Scientist: How does this starting nanobody sit on its target, staphostatin B from Staphylococcus?

Target: MDKININVKYLESLSKAEEELLNHFKGEWISQDDSLSVNIRILFAEPSDLEDIYDIKTISTTDNELTLSQTSTQDFVVCLKKKDLQHISYEVMDIEGIGSSKPYLLEKG

Nanobody: EVQLVESGGGLVQAGGSLRLSCVASGIDIDDATMAWYRQPPGNERDWVATIIGGRTKYADSVKGRFTVSRDNAKNTLYLQMNSLEPEDTATYYCWDPPRNIWGQGTLVTVSS

Predicted structure:
Amino acid sequence: MDKININVKYLESLSKAEEELLNHFKGEWISQDDSLSVNIRILFAEPSDLEDIYDIKTISTTDNELTLSQTSTQDFVVCLKKKDLQHISYEVMDIEGIGSSKPYLLEKG
Amino acid sequence: EVQLVESGGGLVQAGGSLRLSCVASGIDIDDATMAWYRQPPGNERDWVATIIGGRTKYADSVKGRFTVSRDNAKNTLYLQMNSLEPEDTATYYCWDPPRNIWGQGTLVTVSS
Repeated sequence: MDKININVKYLESLSKAEEELLNHFKGEWISQDDSLSVNIRILFAEPSDLEDIYDIKTISTTDNELTLSQTSTQDFVVCLKKKDLQHISYEVMDIEGIGSSKPYLLEKG
Repeated sequence: EVQLVESGGGLVQAGGSLRLSCVASGIDIDDATMAWYRQPPGNERDWVATIIGGRTKYADSVKGRFTVSRDNAKNTLYLQMNSLEPEDTATYYCWDPPRNIWGQGTLVTVSS
């Protein structure tokens, strides 16, 4: 099982609805074939030595979607979508939209 | 688990060519989204190229000089680098974005 960590920097400007959507993504999410584990955390302070830190690029409560970017790989965007209370989709897209990874359906772990 | 191993780096004079390899295990590279990045000495890691299926993209600084390809039988991604310049000196990495897995890198040094 491959394990990734996604540490999301909190934005103080989020609405209550946007915070609720962001909080939905927190925790461990596991692919149906158990090949991938994605652990999502929200960071409220700037840590000095974590490397898997992401900034929120967009958040849409209408589309139930969160996109994240990382400085070291800013040509790619992580896209998270809420599917239901126990499922999210996870994919990585090229920032210019030419293509994306195969989306993973992840279940809350 | 996915693992990536780069090779083919070395010392080359300006104007020369090198071909880098990235051997993948644990994924089928045929349909994978893969990227090449490079880290010049003392600098941040820069995007070089992306391959998705049959489509490729290149950073402006390498367009026309670098070509990405893959050999599905060997599960290997290649970076062909032509007309090398001293500014191309860097450690080159292949990357699997969905699993956030990097190779250990291969050093390319271009002398003037």

Colleague: Numbering each chain sequentially, binder Ala35, Thr50, Trp95 and Pro97 gather around target Phe76, on a strand. Binder Lys57 forms salt bridges with target Asp94 and Glu96, and binder Arg99 with target Asp2. All structures and binding outcomes here are computed, not measured.

Scientist: In CDR3, Trp95 rests on target Thr73 and Phe76, while Arg99 also reaches target Ser35, Leu36 and Tyr104. Would Trp95Asp with Arg99Lys give me a better binder?

Colleague: No, a far worse one is predicted, with no reliable pose. Replacing a large ring with a charge beside target Phe76 may be costly, but the edits aren't separated.

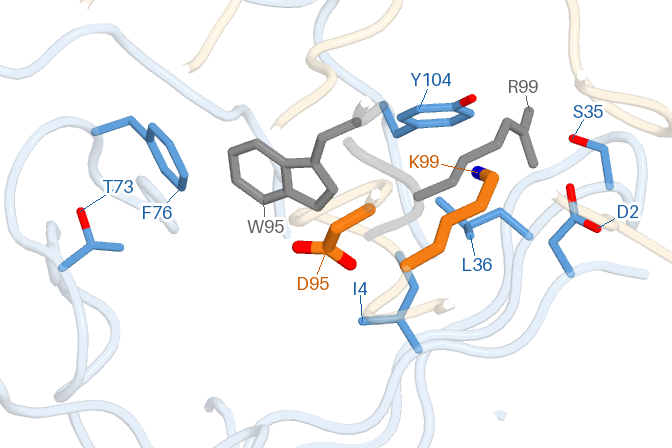
Arg99Lys and Trp95Asp near target Asp2, Thr73 and Phe76, with old side chains gray, new ones orange and target residues blue. Here and below, any dashes link polar atoms that lie close in one sampled model; the text counts only contacts that most of the models share.

Scientist: Binder Ile52 touches target Gly99, Arg99 pairs with target Asp2, and binder Ile101 grazes that aspartate. Is Ile52Val with Arg99Asn and Ile101Val likely to gain or lose affinity?

Colleague: It is expected to lose a great deal, and its placement is uncertain. Neutral asparagine cannot keep the salt bridge, which may contribute.

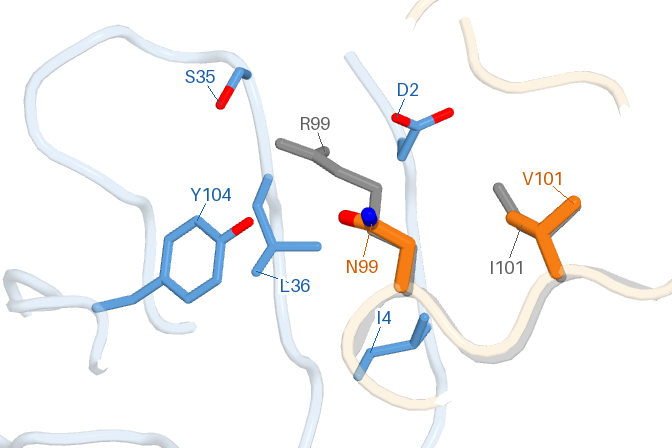
Arg99Asn and Ile101Val, laid onto the earlier pose, near target Asp2 and Tyr104.

Scientist: In CDR2, Ile52 meets target Gly99, and Arg55 hydrogen-bonds to the backbone of target Ile98. Which way does binding move with Ile52Leu and Arg55Leu?

Colleague: Downward, in the prediction. Leucine's side chain cannot make that bond, but without a dependable pose the cause stays open.

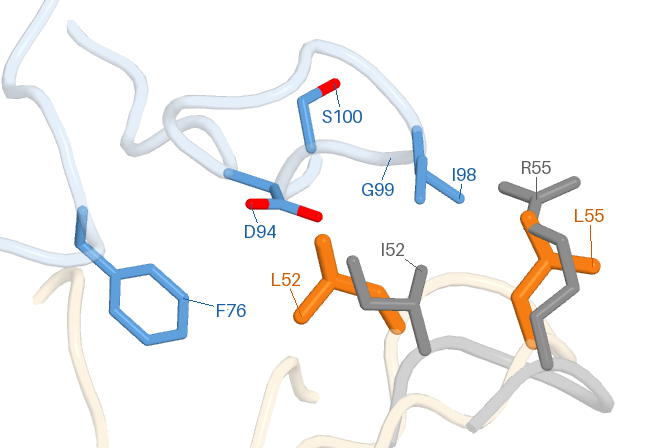
Ile52Leu and Arg55Leu near target Ile98 and Gly99.

Scientist: In CDR1, Thr33 skims target Phe76, Ser100 and Ser101, while binder Met34 has no lasting contact. What happens with Thr33Phe and Met34Leu?

Colleague: Predicted binding improves, and this becomes the parent sequence. Phe33 lies against all three and target Val92, though a few contacts elsewhere go. Its ring probably fills space threonine left open. Leu34 stays off the target, but an indirect contribution is possible.

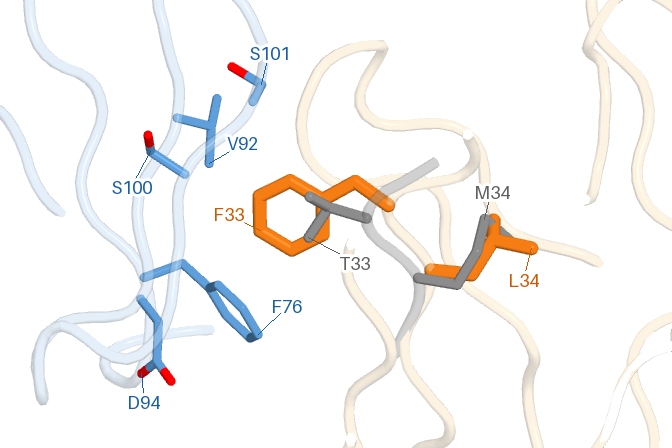
Thr33Phe and Met34Leu near target Phe76, Val92, Ser100 and Ser101.

Scientist: Binder Asn100 now only brushes target Asp52 and Tyr54. Is binding increased, decreased or unchanged by Asn100Phe?

Colleague: Decreased, as modelled. The ring reaches target Ile4 and Tyr54, but binder Trp102 leaves target Thr73. The extra bulk may unsettle neighboring packing.

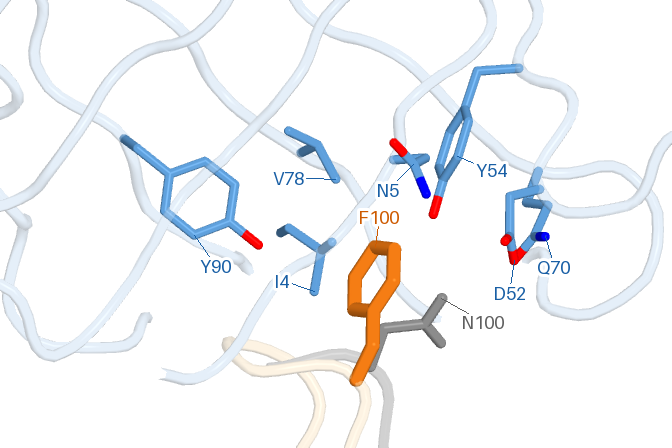
Asn100Phe near target Ile4, Asp52 and Tyr54.

Scientist: Binder Phe33 covers target Phe76, Val92, Ser100 and Ser101. How does Phe33Ile compare with the parent sequence?

Colleague: It is predicted to bind more weakly. Isoleucine keeps only target Phe76 and Ser101, suggesting that this patch needs a broad side chain as well as a hydrophobic one.

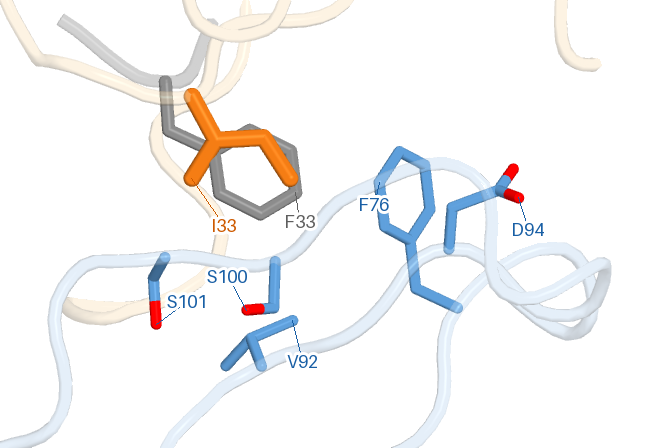
Phe33Ile near target Phe76, Val92 and Ser101.

Scientist: Binder Lys57 pairs with target Glu96 and leans on target Ile98. Would ordering Lys57Glu get me a better binder?

Colleague: No, a worse one, by the prediction. Glu57 still meets target Ile98, but the salt bridge is gone, and target Asp94 and Glu96 probably repel the new negative charge.

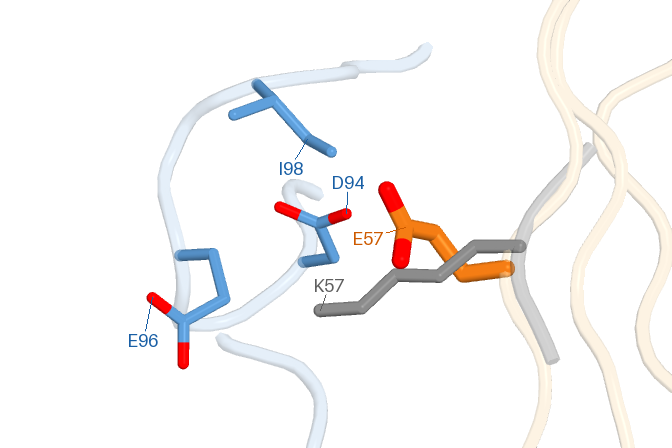
Lys57Glu near target Asp94, Glu96 and Ile98.

Scientist: Binder Arg55 now just grazes target Ile98, and binder Ile101 rests on target Asp2. Should Arg55Lys with Ile101Leu gain or lose affinity?

Colleague: Likely neither; predicted affinity holds, and the parent sequence stays. Lys55 settles against target Ile98, Leu101 loses steady contact, and binder Asn100 gains a hydrogen bond to target Tyr54. These changes may be minor or may cancel.

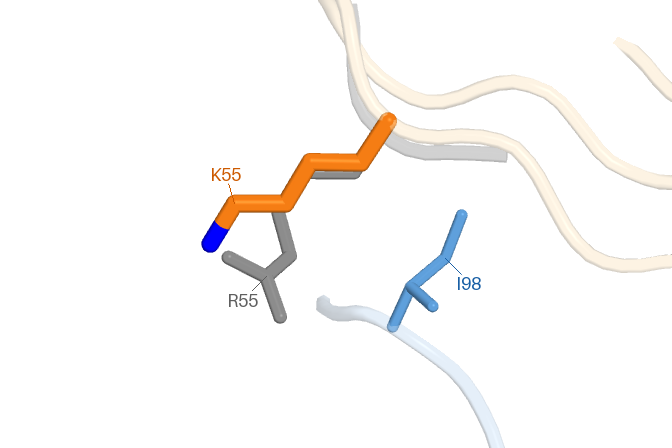
Arg55Lys beside target Ile98.

Scientist: Binder Pro98 touches target Ser101, and its backbone hydrogen-bonds to target Tyr90. Arg99 holds target Asp2 and Tyr104, and Arg55 skims target Ile98. Where do Arg55Met, Pro98Leu and Arg99Ser take binding?

Colleague: Sharply downward in the model, with no trustworthy pose. Losing both proline's rigidity and the positive charge could undo CDR3's hold, though no single edit can be blamed.

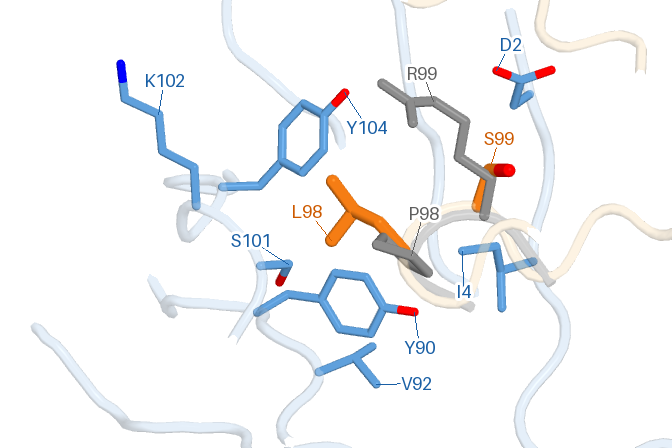
Pro98Leu and Arg99Ser near target Asp2, Tyr90 and Tyr104.

Scientist: From those same arginine contacts, what happens if we go with Arg55Thr and Arg99Lys?

Colleague: Nothing really; computed binding is roughly unchanged, and the variant isn't kept. Thr55 only brushes target Ile98. Lys99 preserves the salt bridge to target Asp2 and lies along target Leu36 and Tyr104. Either positive residue seems to serve, which points to Trp95Asp as the first variant's likely problem.

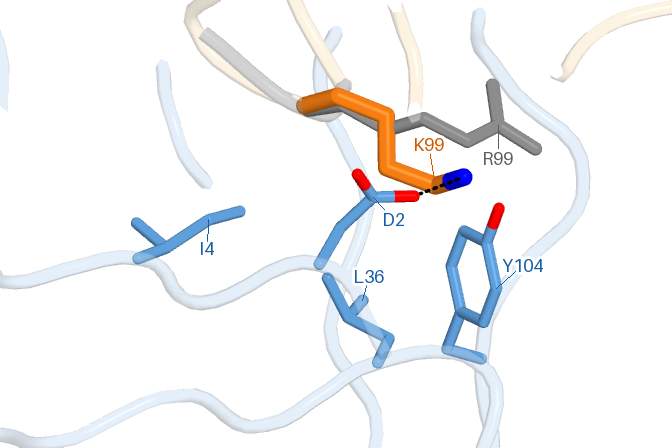
Arg99Lys near target Asp2, Leu36 and Tyr104.

Scientist: Binder Pro97 sits against target Phe76, with Arg55 at the edge of target Ile98. How would you classify binding after Arg55Tyr and Pro97Ile?

Colleague: Predicted to decrease. Both new residues pack against those same partners, but binder Phe33 and Tyr37 lose target Phe76, and Tyr37 also loses target Thr73. Branched isoleucine may disturb this cluster.

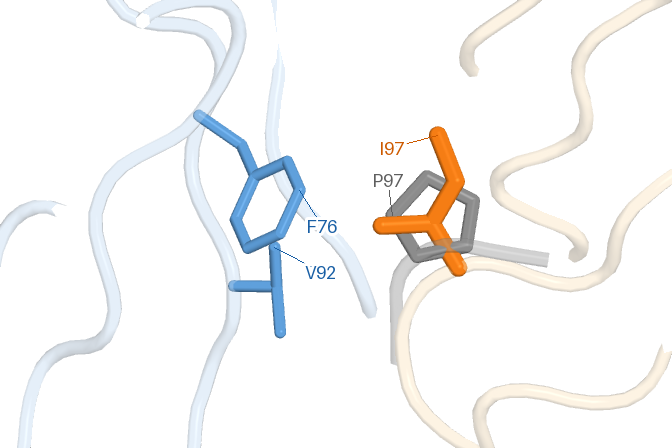
Pro97Ile near target Phe76 and Val92.

Scientist: Back to binder Phe33, on target Phe76, Val92 and the two serines. How does Phe33Lys bind?

Colleague: More weakly than the parent sequence, the model says. Lys33 hydrogen-bonds to the backbone of target Val92 but gives up the ring's packing. One bond probably cannot pay for placing a charge on a largely nonpolar patch.

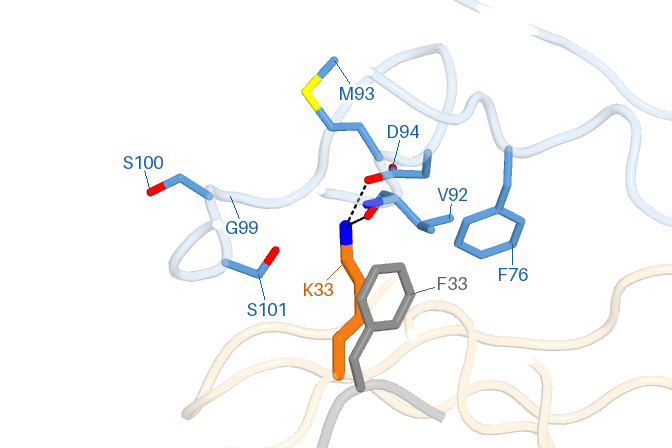
Phe33Lys near target Phe76, Val92 and Ser100.

Scientist: With binder Arg55 again grazing target Ile98 and Pro97 on target Phe76, would Arg55Leu plus Pro97Ile be a better binder?

Colleague: No, it is expected to be worse. Leu55 and Ile97 contact those partners, but binder Tyr37 and Trp47 come off target Phe76. Both Pro97Ile variants disrupt this cluster, implicating the lost proline, although that edit never appears alone.

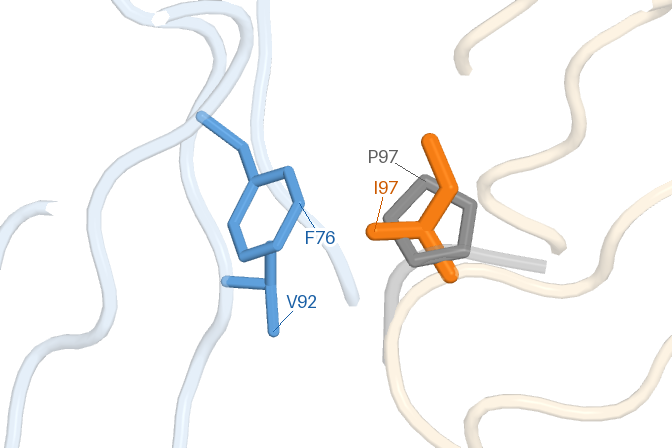
Pro97Ile beside target Phe76 and Val92.

Scientist: Binder Ile52 touches target Gly99, binder Gly53 has no stable contact, and Arg99 holds target Asp2 and Tyr104. Are Ile52Phe, Gly53Asp and Arg99Lys likely to gain or lose affinity?

Colleague: A gain is predicted, making this the parent sequence. Phe52 stays on target Gly99, Asp53 finds no steady partner, and Lys99 keeps the salt bridge while meeting target Leu36 and Tyr104. Binder Ala35, Lys57 and Pro97 regain target Phe76, Asp94 and Val92, respectively. Since the Arg55Thr and Arg99Lys pair is neutral, the CDR2 edits may be improving the overall fit.

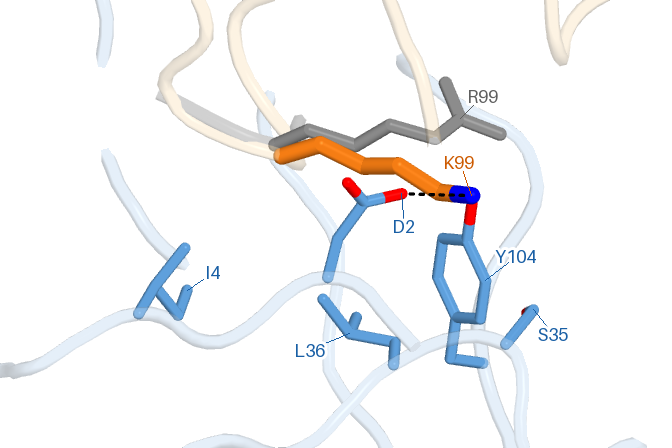
Arg99Lys near target Asp2, Ser35, Leu36 and Tyr104.

Scientist: Here binder Arg55 hydrogen-bonds to the backbone of target Ile98. In which direction does Arg55Asn move binding?

Colleague: Upward: modelled binding improves, and the edit joins the parent sequence. Asn55 makes no lasting target contact, so the contacts don't explain the gain.

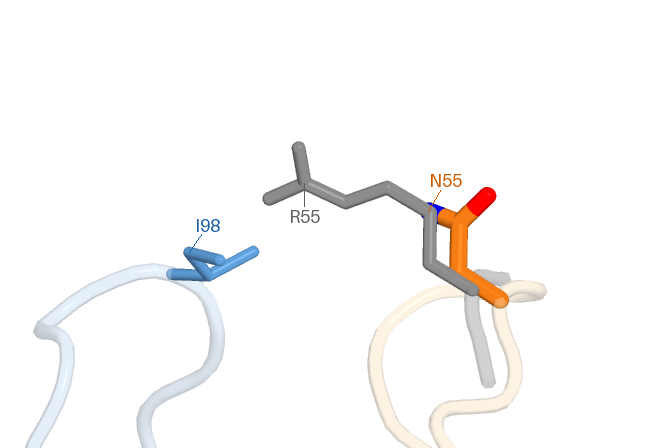
Arg55Asn beside target Ile98.

Scientist: Binder Phe33 now spans target Phe76, Val92 and Gly99 through Ser101. Binder Thr50 meets target Phe76, and Phe52 covers target Ile98 and Gly99. What happens with Phe33Gln, Thr50Ile and Phe52His?

Colleague: Predicted binding gets much weaker. Gln33 only skims its patch, and binder Lys57 loses its bridge to target Asp94. Ile50 adds target Asp94 and Ile98, and His52 hydrogen-bonds to the backbone of target Ser100, but these gains apparently cannot offset the losses.

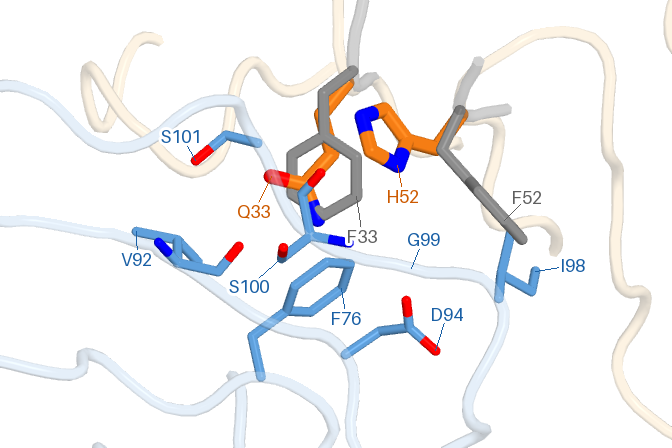
Phe33Gln and Phe52His near target Phe76, Val92, Gly99 and Ser100.

Scientist: Starting from the same Phe33 contacts, does Phe33His alone leave binding increased, decreased or unchanged?

Colleague: Greatly decreased, as computed. His33 retains target Phe76 and Ser100 and hydrogen-bonds to the backbone of target Ser101, but loses target Val92 and Gly99. A smaller, more polar ring seems a poor substitute.

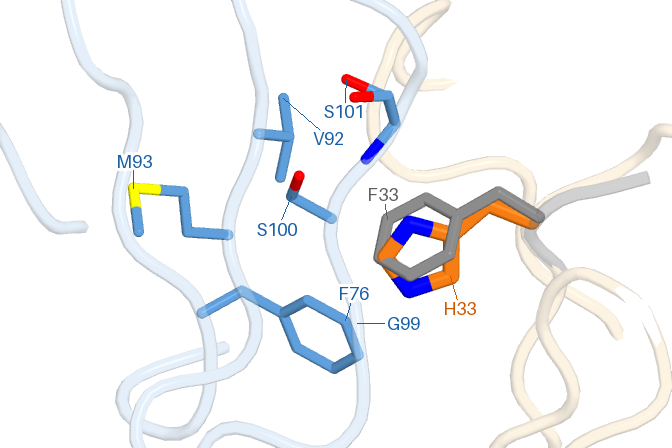
Phe33His near target Phe76, Val92, Ser100 and Ser101.

Scientist: Which design comes out best overall?

Colleague: The one carrying Thr33Phe, Met34Leu, Ile52Phe, Gly53Asp, Arg55Asn and Arg99Lys. It is predicted to bind far better than the start, with a confidently modelled interface.

Final design: EVQLVESGGGLVQAGGSLRLSCVASGIDIDDAFLAWYRQPPGNERDWVATIFDGNTKYADSVKGRFTVSRDNAKNTLYLQMNSLEPEDTATYYCWDPPKNIWGQGTLVTVSS

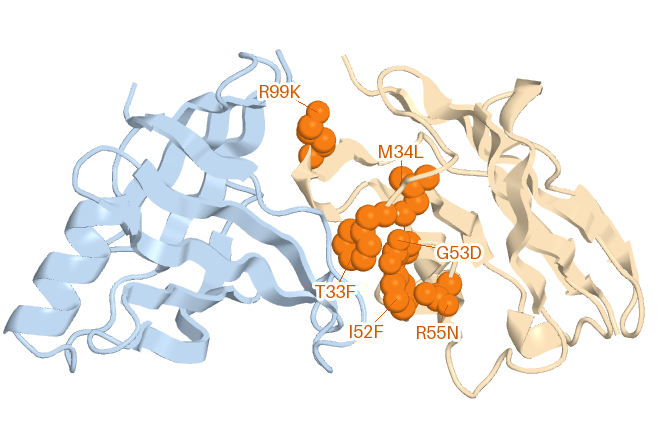
The final complex, with the target pale blue, the binder pale orange and side chains that differ from the start as orange spheres.

Scientist: So what does this target want from a binder?

Colleague: The predictions favor close, largely nonpolar packing around target Phe76 and Val92. Phenylalanine at binder position 33 has the clearest support, beating isoleucine, lysine and histidine in single edits. Binder Ala35, Tyr37, Trp47, Thr50, Trp95 and Pro97 complete that cluster, while Phe52 covers the target loop at Ile98 and Gly99, though its own contribution isn't isolated.

They also favor positive charges facing the target's acids: lysine at binder position 57 for target Asp94 and Glu96, and lysine or arginine at binder position 99 for target Asp2. Binder position 55 needs no direct contact, and asparagine does better there than arginine.

On the binder, they argue against glutamate at 57 and phenylalanine at 100. Less certainly, because those edits come in groups, they discourage replacing Trp95, Pro97 or Pro98, or removing the charge at 99.